How does a nanobody grip a surface that mixes small nonpolar side chains, exposed backbone and positively charged arginines? Nonpolar groups gain from being covered, but polar groups give up water when buried and need new partners. This site on an Rrf2 family transcriptional regulator from a Chloroflexota bacterium poses that problem across helix, loop and strand.

Target sequence: MLSRRADYGVRAMLDVALQSPTNRLVVAEIAERQSIPAHFLAKIVPRLARAGLLQTSLGASGGVTLAVPADQITLLQIIEAIDGPLTLNLCSIDPIQCHQSKDCVLLDVWCNAQTKLNETLAQTRLVDLVAHQRRVASENKS

Starting nanobody: EVQLVESGGGVVQPGGSLRLSCVASRIIFRETAFAWYRQTPGNQRDWLATINVESNTIYADSVKGRFTVSRDNAKNTVYLQMNSLRPEDTALYYCRDLELDYWGQGTLVTVSS

Structure prediction before any mutation:
């Protein structure tokens, strides 16, 4: 299931993508703009950097930028950077943990559903989320 | 300070292969994600591929299926295996650490008949 951390990770990545690609963003400002508790974002940013999605830098000009162009980042990549592989249940990743996996007629259903979920999230690019966010902001000015 | 040293560049015929290496020092290598870039004269550096701390990879469309990035934590080394090379792959190739934003000096790859 999607965690609160994964939701915050997606919102953080969206914030970085919305800003100028040449500006390093201060993590505290991302937290403020996106209403993310600072302690969560402090743990999320290193995970995104370790996943290769954010470039971090320390020092006086420190901050964060995208490490990969926004059109090459998928929603699935962001979610898995935070929570690891997204699974519907334990039986689909470890049949031995599922005591009845040999006889479980539902295993194929769970595997198929898992595949469709991953495909849907992998088809959503960060650049698409940016475009959608800008449309919503424009429509709300009415 | 972090030091990244690329090697393995050279001259190769179209359709050939090369393996580039990037040796990193003075960094916690196993906790660092890395990326490969290339640059032709007069242009900005183009992102090619990224490898994270768990060895998961992301590729630019222009190199997907031809280039493979890998890492060896025991040797503090990131590799770029380049197959099916084309003249347009001629460039200076760089590795970059994604934690501290250091770059190597680059290694030249020339693809010509």
């Amino acid at each position: 299931m999607l965690s609160r951390r994964a939701d915050y990770g997606v919102r953080a990545m969206l914030d970085v993508a919305l800003q100028s690609p040449t500006n390093r963003l201060v993590v505290a400002e991302i937290a403020e703009r996106q209403s993310i508790p600072a302690h969560f974002l402090a743990k999320i940013v290193p995970r995104l950097a370790r996943a290769g999605l954010l470039q971090t830098s320390l020092g006086a000009s420190g901050g964060v930028t995208l490490a990969v162009p926004a059109d090459q980042i998928t929603l699935l990549q962001i979610i898995e950077a935070i929570d690891g592989p997204l699974t519907l249940n334990l039986c689909s990743i470890d049949p031995i943990q599922c005591h009845q996996s040999k006889d479980c007629v539902l295993l194929d259903v769970w595997c198929n559903a898992q595949t469709k979920l991953n495909e849907t999230l992998a088809q959503t690019r960060l650049v698409d989320l940016v475009a959608h966010q800008r449309r919503v902001a424009s429509e709300n000015k009415s | 300070e972090v030091q990244l040293v690329e090697s393995g560049g050279g001259v190769v015929q179209p359709g050939g292969s090369l393996r580039l290496s990037c040796v990193a020092s003075r960094i916690i290598f196993r906790e660092t994600a890395f990326a490969w870039y290339r640059q032709t004269p007069g242009n900005q550096r183009d992102w090619l591929a990224t490898i994270n701390v768990e060895s998961n990879t992301i590729y630019a469309d222009s190199v997907k299926g031809r280039f493979t990035v890998s890492r060896d934590n025991a040797k503090n080394t990131v590799y770029l295996q380049m197959n099916s090379l084309r003249p347009e792959d001629t460039a200076l190739y760089y590795c970059r650490d994604l934690e501290l934003d250091y770059w190597g000096q680059g290694t030249l790859v020339t693809v010509s008949s």

Numbering runs sequentially along each chain and follows no antibody scheme. All structures and binding changes here are computed by a model, not measured.

At the start, the binder's CDR1 and CDR2 loops meet the target around R50 and A51, CDR3 follows the target strand containing Q55 and T56, and framework residue W47 covers target V68, P69 and Q72. Each round alters the baseline, meaning the best design so far.

Q: What does D101Q, in CDR3, do to the starting design?

A: Predicted binding is greatly reduced. Binder D101 forms a salt bridge with target R24 and rests against target Q55, whereas the glutamine variant has no reliable placement. The negative charge probably matters, especially since binder R96 puts a positive charge near that same target arginine.

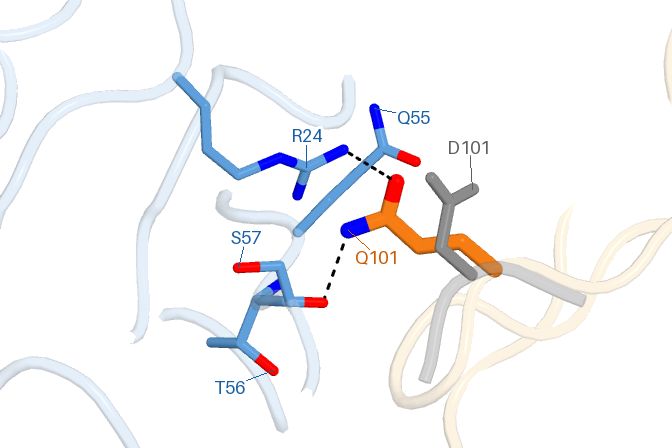
D101Q, with the old side chain in gray, the new one in orange, and target R24, Q55, T56 and S57 in blue. The close-ups each come from a single predicted structure, whose polar contacts are dashed; only those that persist from model to model count as bonds in the text.

Q: How do R96T and L98N fare together in CDR3?

A: The calculation strongly disfavors them. Binder R96 leans on target Q55, while L98 covers target G52, Q55 and A67 and pairs its backbone with T56. Removing the like charge near target R24 might seem helpful, yet no dependable complex emerges. This round cannot separate the two substitutions.

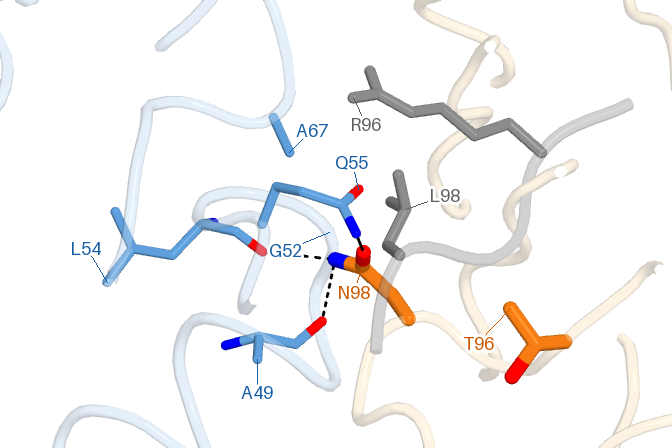
R96T and L98N with target A49, G52, L54, Q55 and A67.

Q: What about E31D in CDR1 with L98I in CDR3?

A: This variant is far less likely to bind, by the model, and its position is uncertain. Aspartate shortens the reach of the acid that forms a salt bridge with target R50, and isoleucine branches beside the backbone that pairs with target T56. Either could be responsible, although both preserve chemical class.

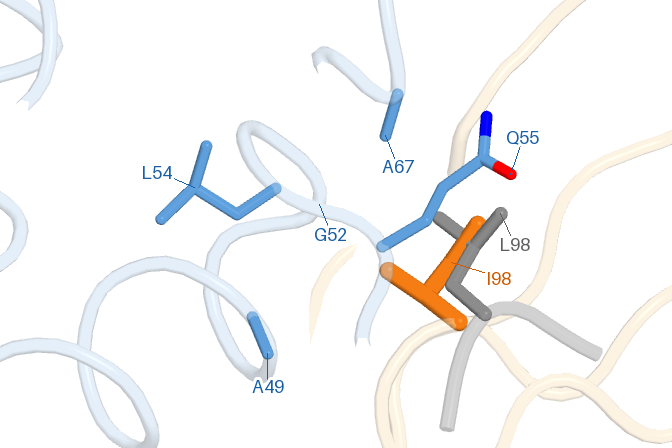
L98I with target A49, G52, L54, Q55 and A67.

Q: What follows from N52L in CDR2?

A: Predicted binding is reduced. Binder N52 sits against target A51, but with leucine the model cannot settle on a bound arrangement. A nonpolar neighbor for alanine sounds reasonable, so the difficulty may be leucine's shape or its effect on the loop.

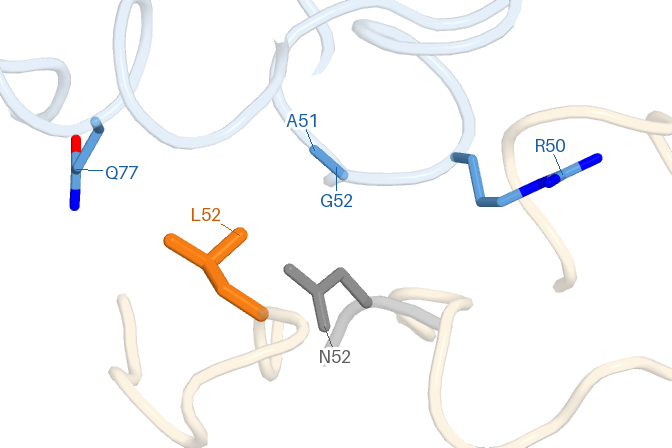
N52L with target R50, A51, G52 and Q77.

Q: How does the model respond to A33L in CDR1?

A: The substitution is predicted to destabilize the complex severely. Binder A33 only grazes target A49, R50 and G52, and the leucine variant cannot be placed reliably. Light contact need not mean spare room, and leucine probably crowds this spot.

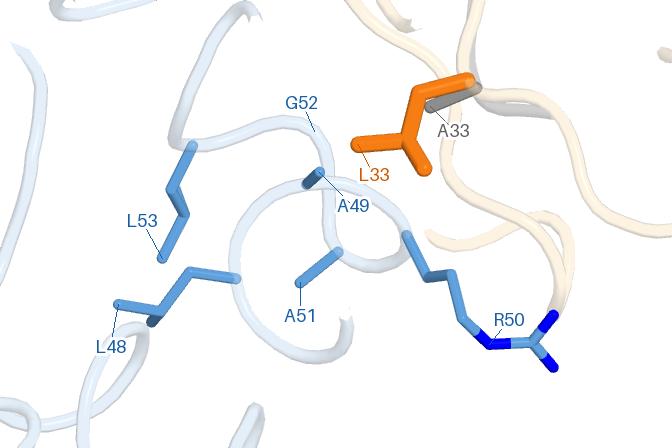
A33L laid onto the earlier design's pose, with target residues L48 through L53.

Q: What happens when CDR2 takes both N52G and V53Y?

A: Predicted binding is improved, and both enter the baseline. Binder G52 only brushes target R50 and A51, while Y53 keeps valine's backbone hydrogen bond and packing with R50. Binder N56 now rests on target A51 and bonds to its backbone, and binder D61 gains a salt bridge with target R125. CDR3 gives up some packing on target Q55 and L58. Glycine may let CDR2 settle differently, though this round cannot credit either substitution alone.

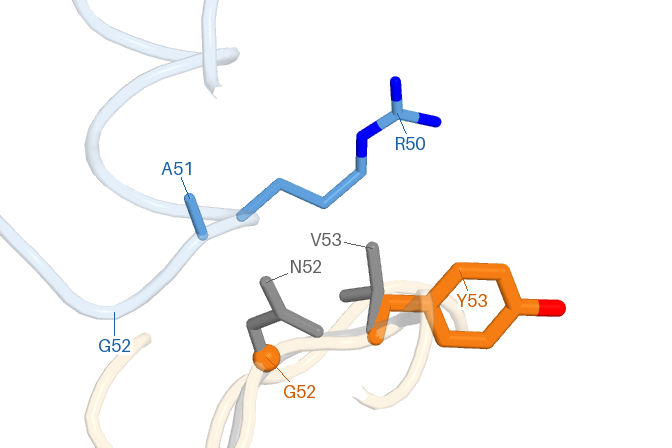
N52G and V53Y with target R50, A51 and G52.

Q: On this baseline, what does E31I do in CDR1?

A: It sharply reduces predicted binding. Binder E31 here lies against target R50, and no trustworthy pose is found with isoleucine. A branched hydrocarbon is presumably a poor replacement for a flexible acid beside arginine.

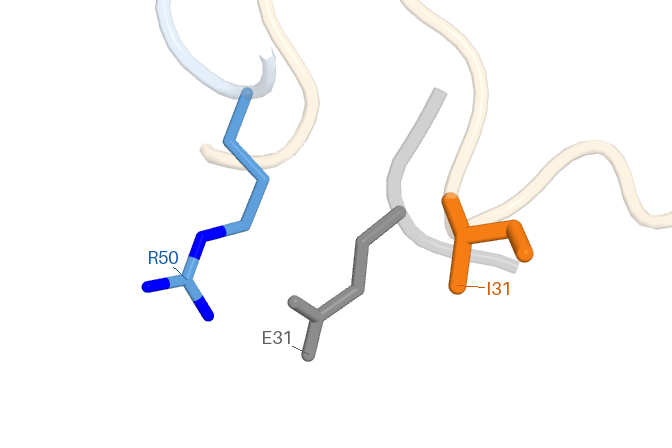
E31I with target R50.

Q: And if E31I is combined with its neighbor R30A?

A: The pair is also strongly disfavored by the calculation, with no clear bound position. Binder R30 has no consistent target contact, and trimming it does not make up for losing the glutamate beside target R50.

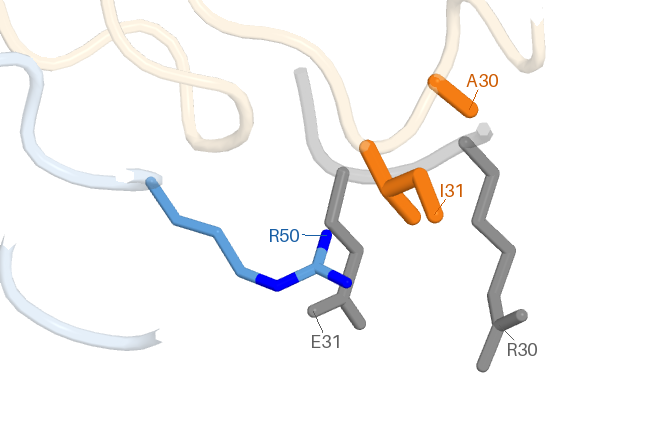
R30A and E31I with target R50.

Q: What is the effect of L98S in CDR3?

A: It is predicted to stabilize the complex and joins the baseline. Leucine's packing against target G52 and A67 gives way to a hydrogen bond from serine to the backbone of target A49. The S98 backbone also bonds to target Q55 and to the backbone of T56. Binder R96 and D97 gain contacts with Q55, and binder A33 with target R50, although binder N56 and D101 lose some packing. A small polar residue seems to suit the exposed backbone here.

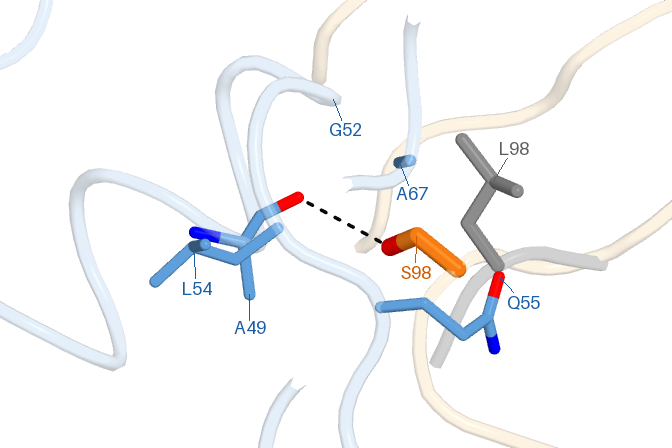
L98S with target A49, G52, L54, Q55 and A67.

Q: What does the adjacent charge reversal, E99K, bring?

A: The variant is less likely to bind, by the model. Binder E99 skims target R50, Q55 and T56, while lysine skims only Q55 and T56. Such faint contacts do not explain the result well.

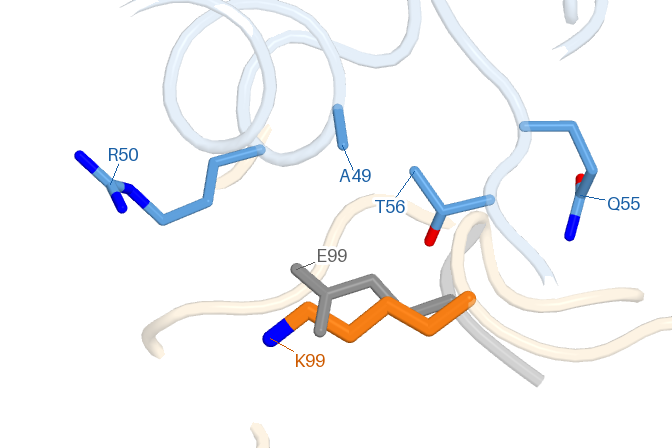
E99K with target A49, R50, Q55 and T56.

Q: How do G52K in CDR2 and S98G in CDR3 fare together?

A: Predicted binding falls steeply, and the model finds no convincing pose. Lysine adds bulk and positive charge near target R50, while glycine removes the hydroxyl that bonds to target A49. Either or both could account for the loss.

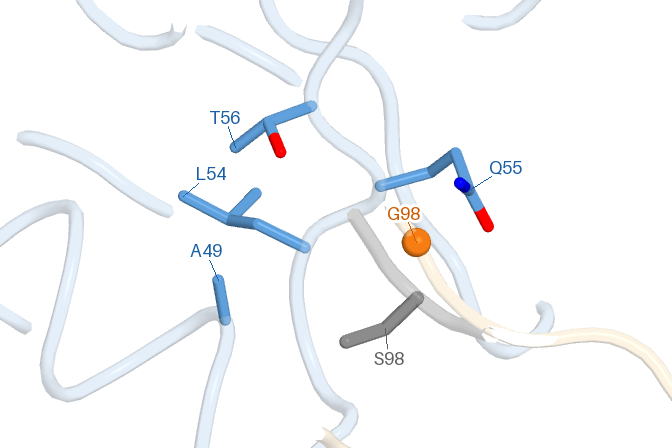
S98G laid onto the earlier design's pose, with target A49, L54, Q55 and T56.

Q: What happens with E31W in CDR1?

A: The calculation heavily disfavors it. Binder E31 makes only glancing contact with target R50 in this baseline, yet tryptophan leaves the complex poorly defined. Aromatic rings can stack on arginine, but the evidence so far suggests that glutamate's charge and shape fit better.

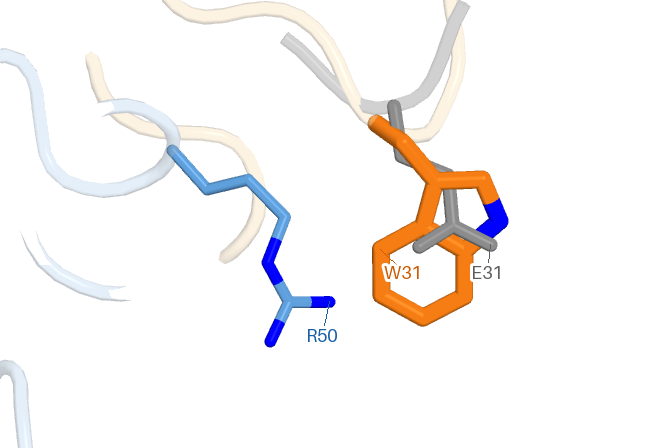
E31W laid onto the earlier design's pose, with target R50.

Q: What does D97Y do in CDR3?

A: Predicted binding is essentially unchanged, so D97 stays. Its backbone hydrogen bond to target Q55 fades to a light touch with tyrosine. Binder N56 and D61 gain contacts with target A51 and Q72, respectively, while binder A33 loses its packing on target R50. These shifts may cancel.

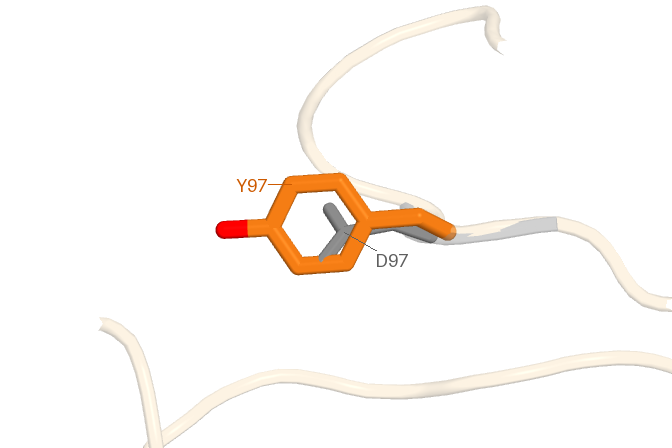
D97Y, with no target residue close enough to be drawn.

Q: How does S98N compare with the baseline?

A: The calculation has no clear preference, and serine is retained. Asparagine bonds to the backbone of target G52 instead of A49 and preserves the main-chain bonds to Q55 and T56. Nearby, binder R96, E99 and D101 gain contacts with this strand, while L100 loses one. Either polar side chain appears able to find a backbone partner. That casts suspicion on R96T in the earlier pairing with L98N, though the baseline has since changed.

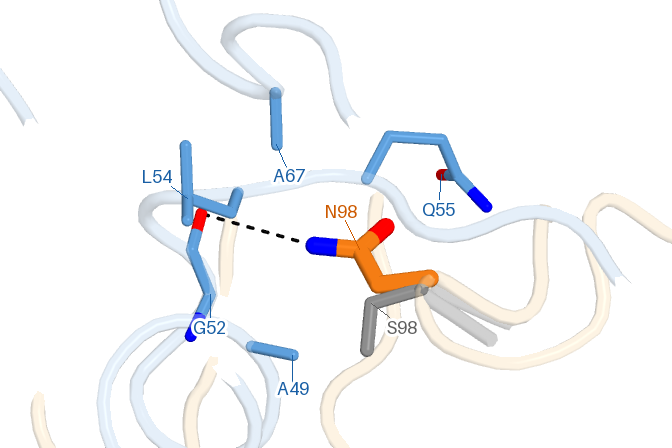
S98N with target A49, G52, L54, Q55 and A67.

Q: What comes of Y53V, which restores the original CDR2 residue?

A: Predicted binding is improved, and valine is carried forward. Both residues lie against target R50 and share a backbone hydrogen bond with it, so the contacts do not explain the difference. The result suggests that N52G drove the earlier joint gain.

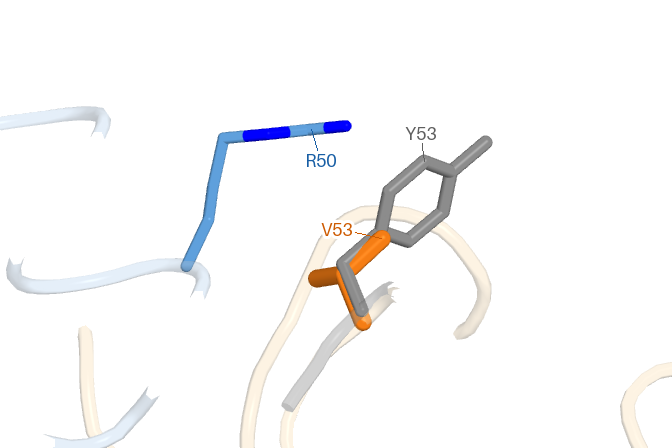
Y53V with target R50.

Q: With valine restored, what does E99K do in CDR3?

A: This time predicted binding is about the same, and E99 is kept. Either residue bonds to target T56 through its backbone, which requires no particular side chain. The variant also gains a salt bridge from binder E54 to target R50, possibly offsetting a cost of lysine. A substitution's effect can depend on the rest of the design.

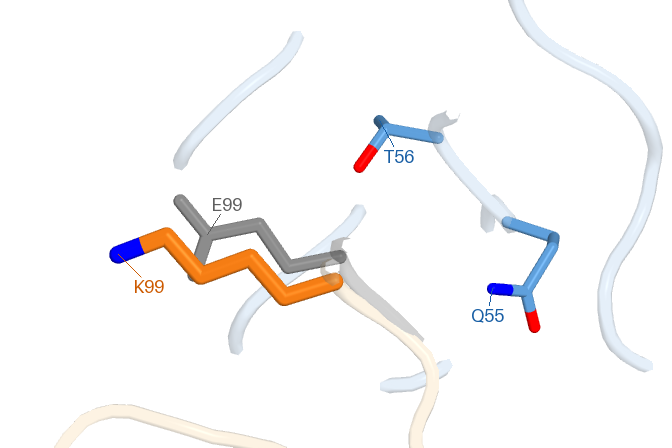
E99K with target Q55 and T56.

Q: What is the result of L100R in CDR3?

A: The variant is about as likely to bind, by the model, so leucine remains. Packing against target L58 is exchanged for a hydrogen bond from the binder's backbone to target Q55, apparently an even trade.

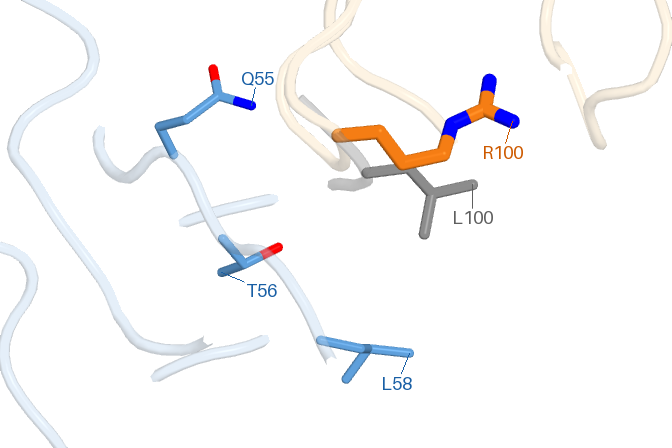
L100R with target Q55, T56 and L58.

The best design overall differs from the start by N52G and L98S. Its predicted binding is greatly improved, although the modelled interface is only moderately confident.

Final nanobody: EVQLVESGGGVVQPGGSLRLSCVASRIIFRETAFAWYRQTPGNQRDWLATIGVESNTIYADSVKGRFTVSRDNAKNTVYLQMNSLRPEDTALYYCRDSELDYWGQGTLVTVSS

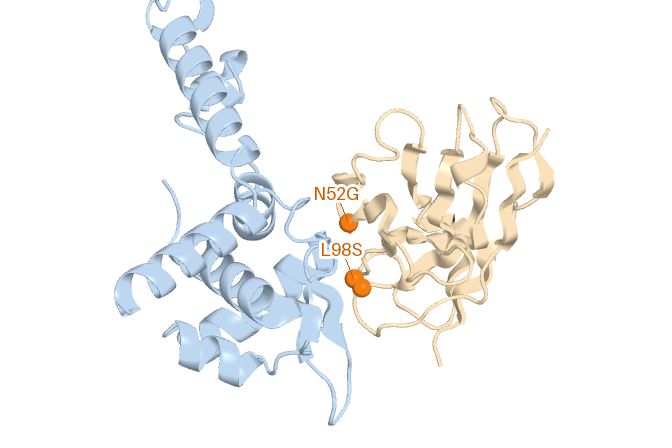
The whole final complex, with the target in pale blue, the binder in pale orange, and the substitutions N52G and L98S as orange spheres.

For this target, the predictions favor a binder whose CDR3 backbone hydrogen-bonds along target Q55 and T56, with a compact polar residue at binder position 98, serine or asparagine, reaching the target's backbone. They favor acids facing the target's arginines: binder E31 at R50 and D101 at R24. In CDR2 they prefer glycine at 52, by inference from combined substitutions, and valine over tyrosine at 53. Binder W47 and I58 supply nonpolar cover for target V68, N56 bonds to target A51, and D61 pairs with target R125, though none of these is varied. Binder R96, which contacts target Q55, is probably worth keeping.

Binder positions 97 and 100 tolerate the replacements tried, while 99 depends on context. The calculations argue against neutralizing D101, replacing E31 with a hydrophobic residue, and putting bulky side chains at binder positions 33 or 52.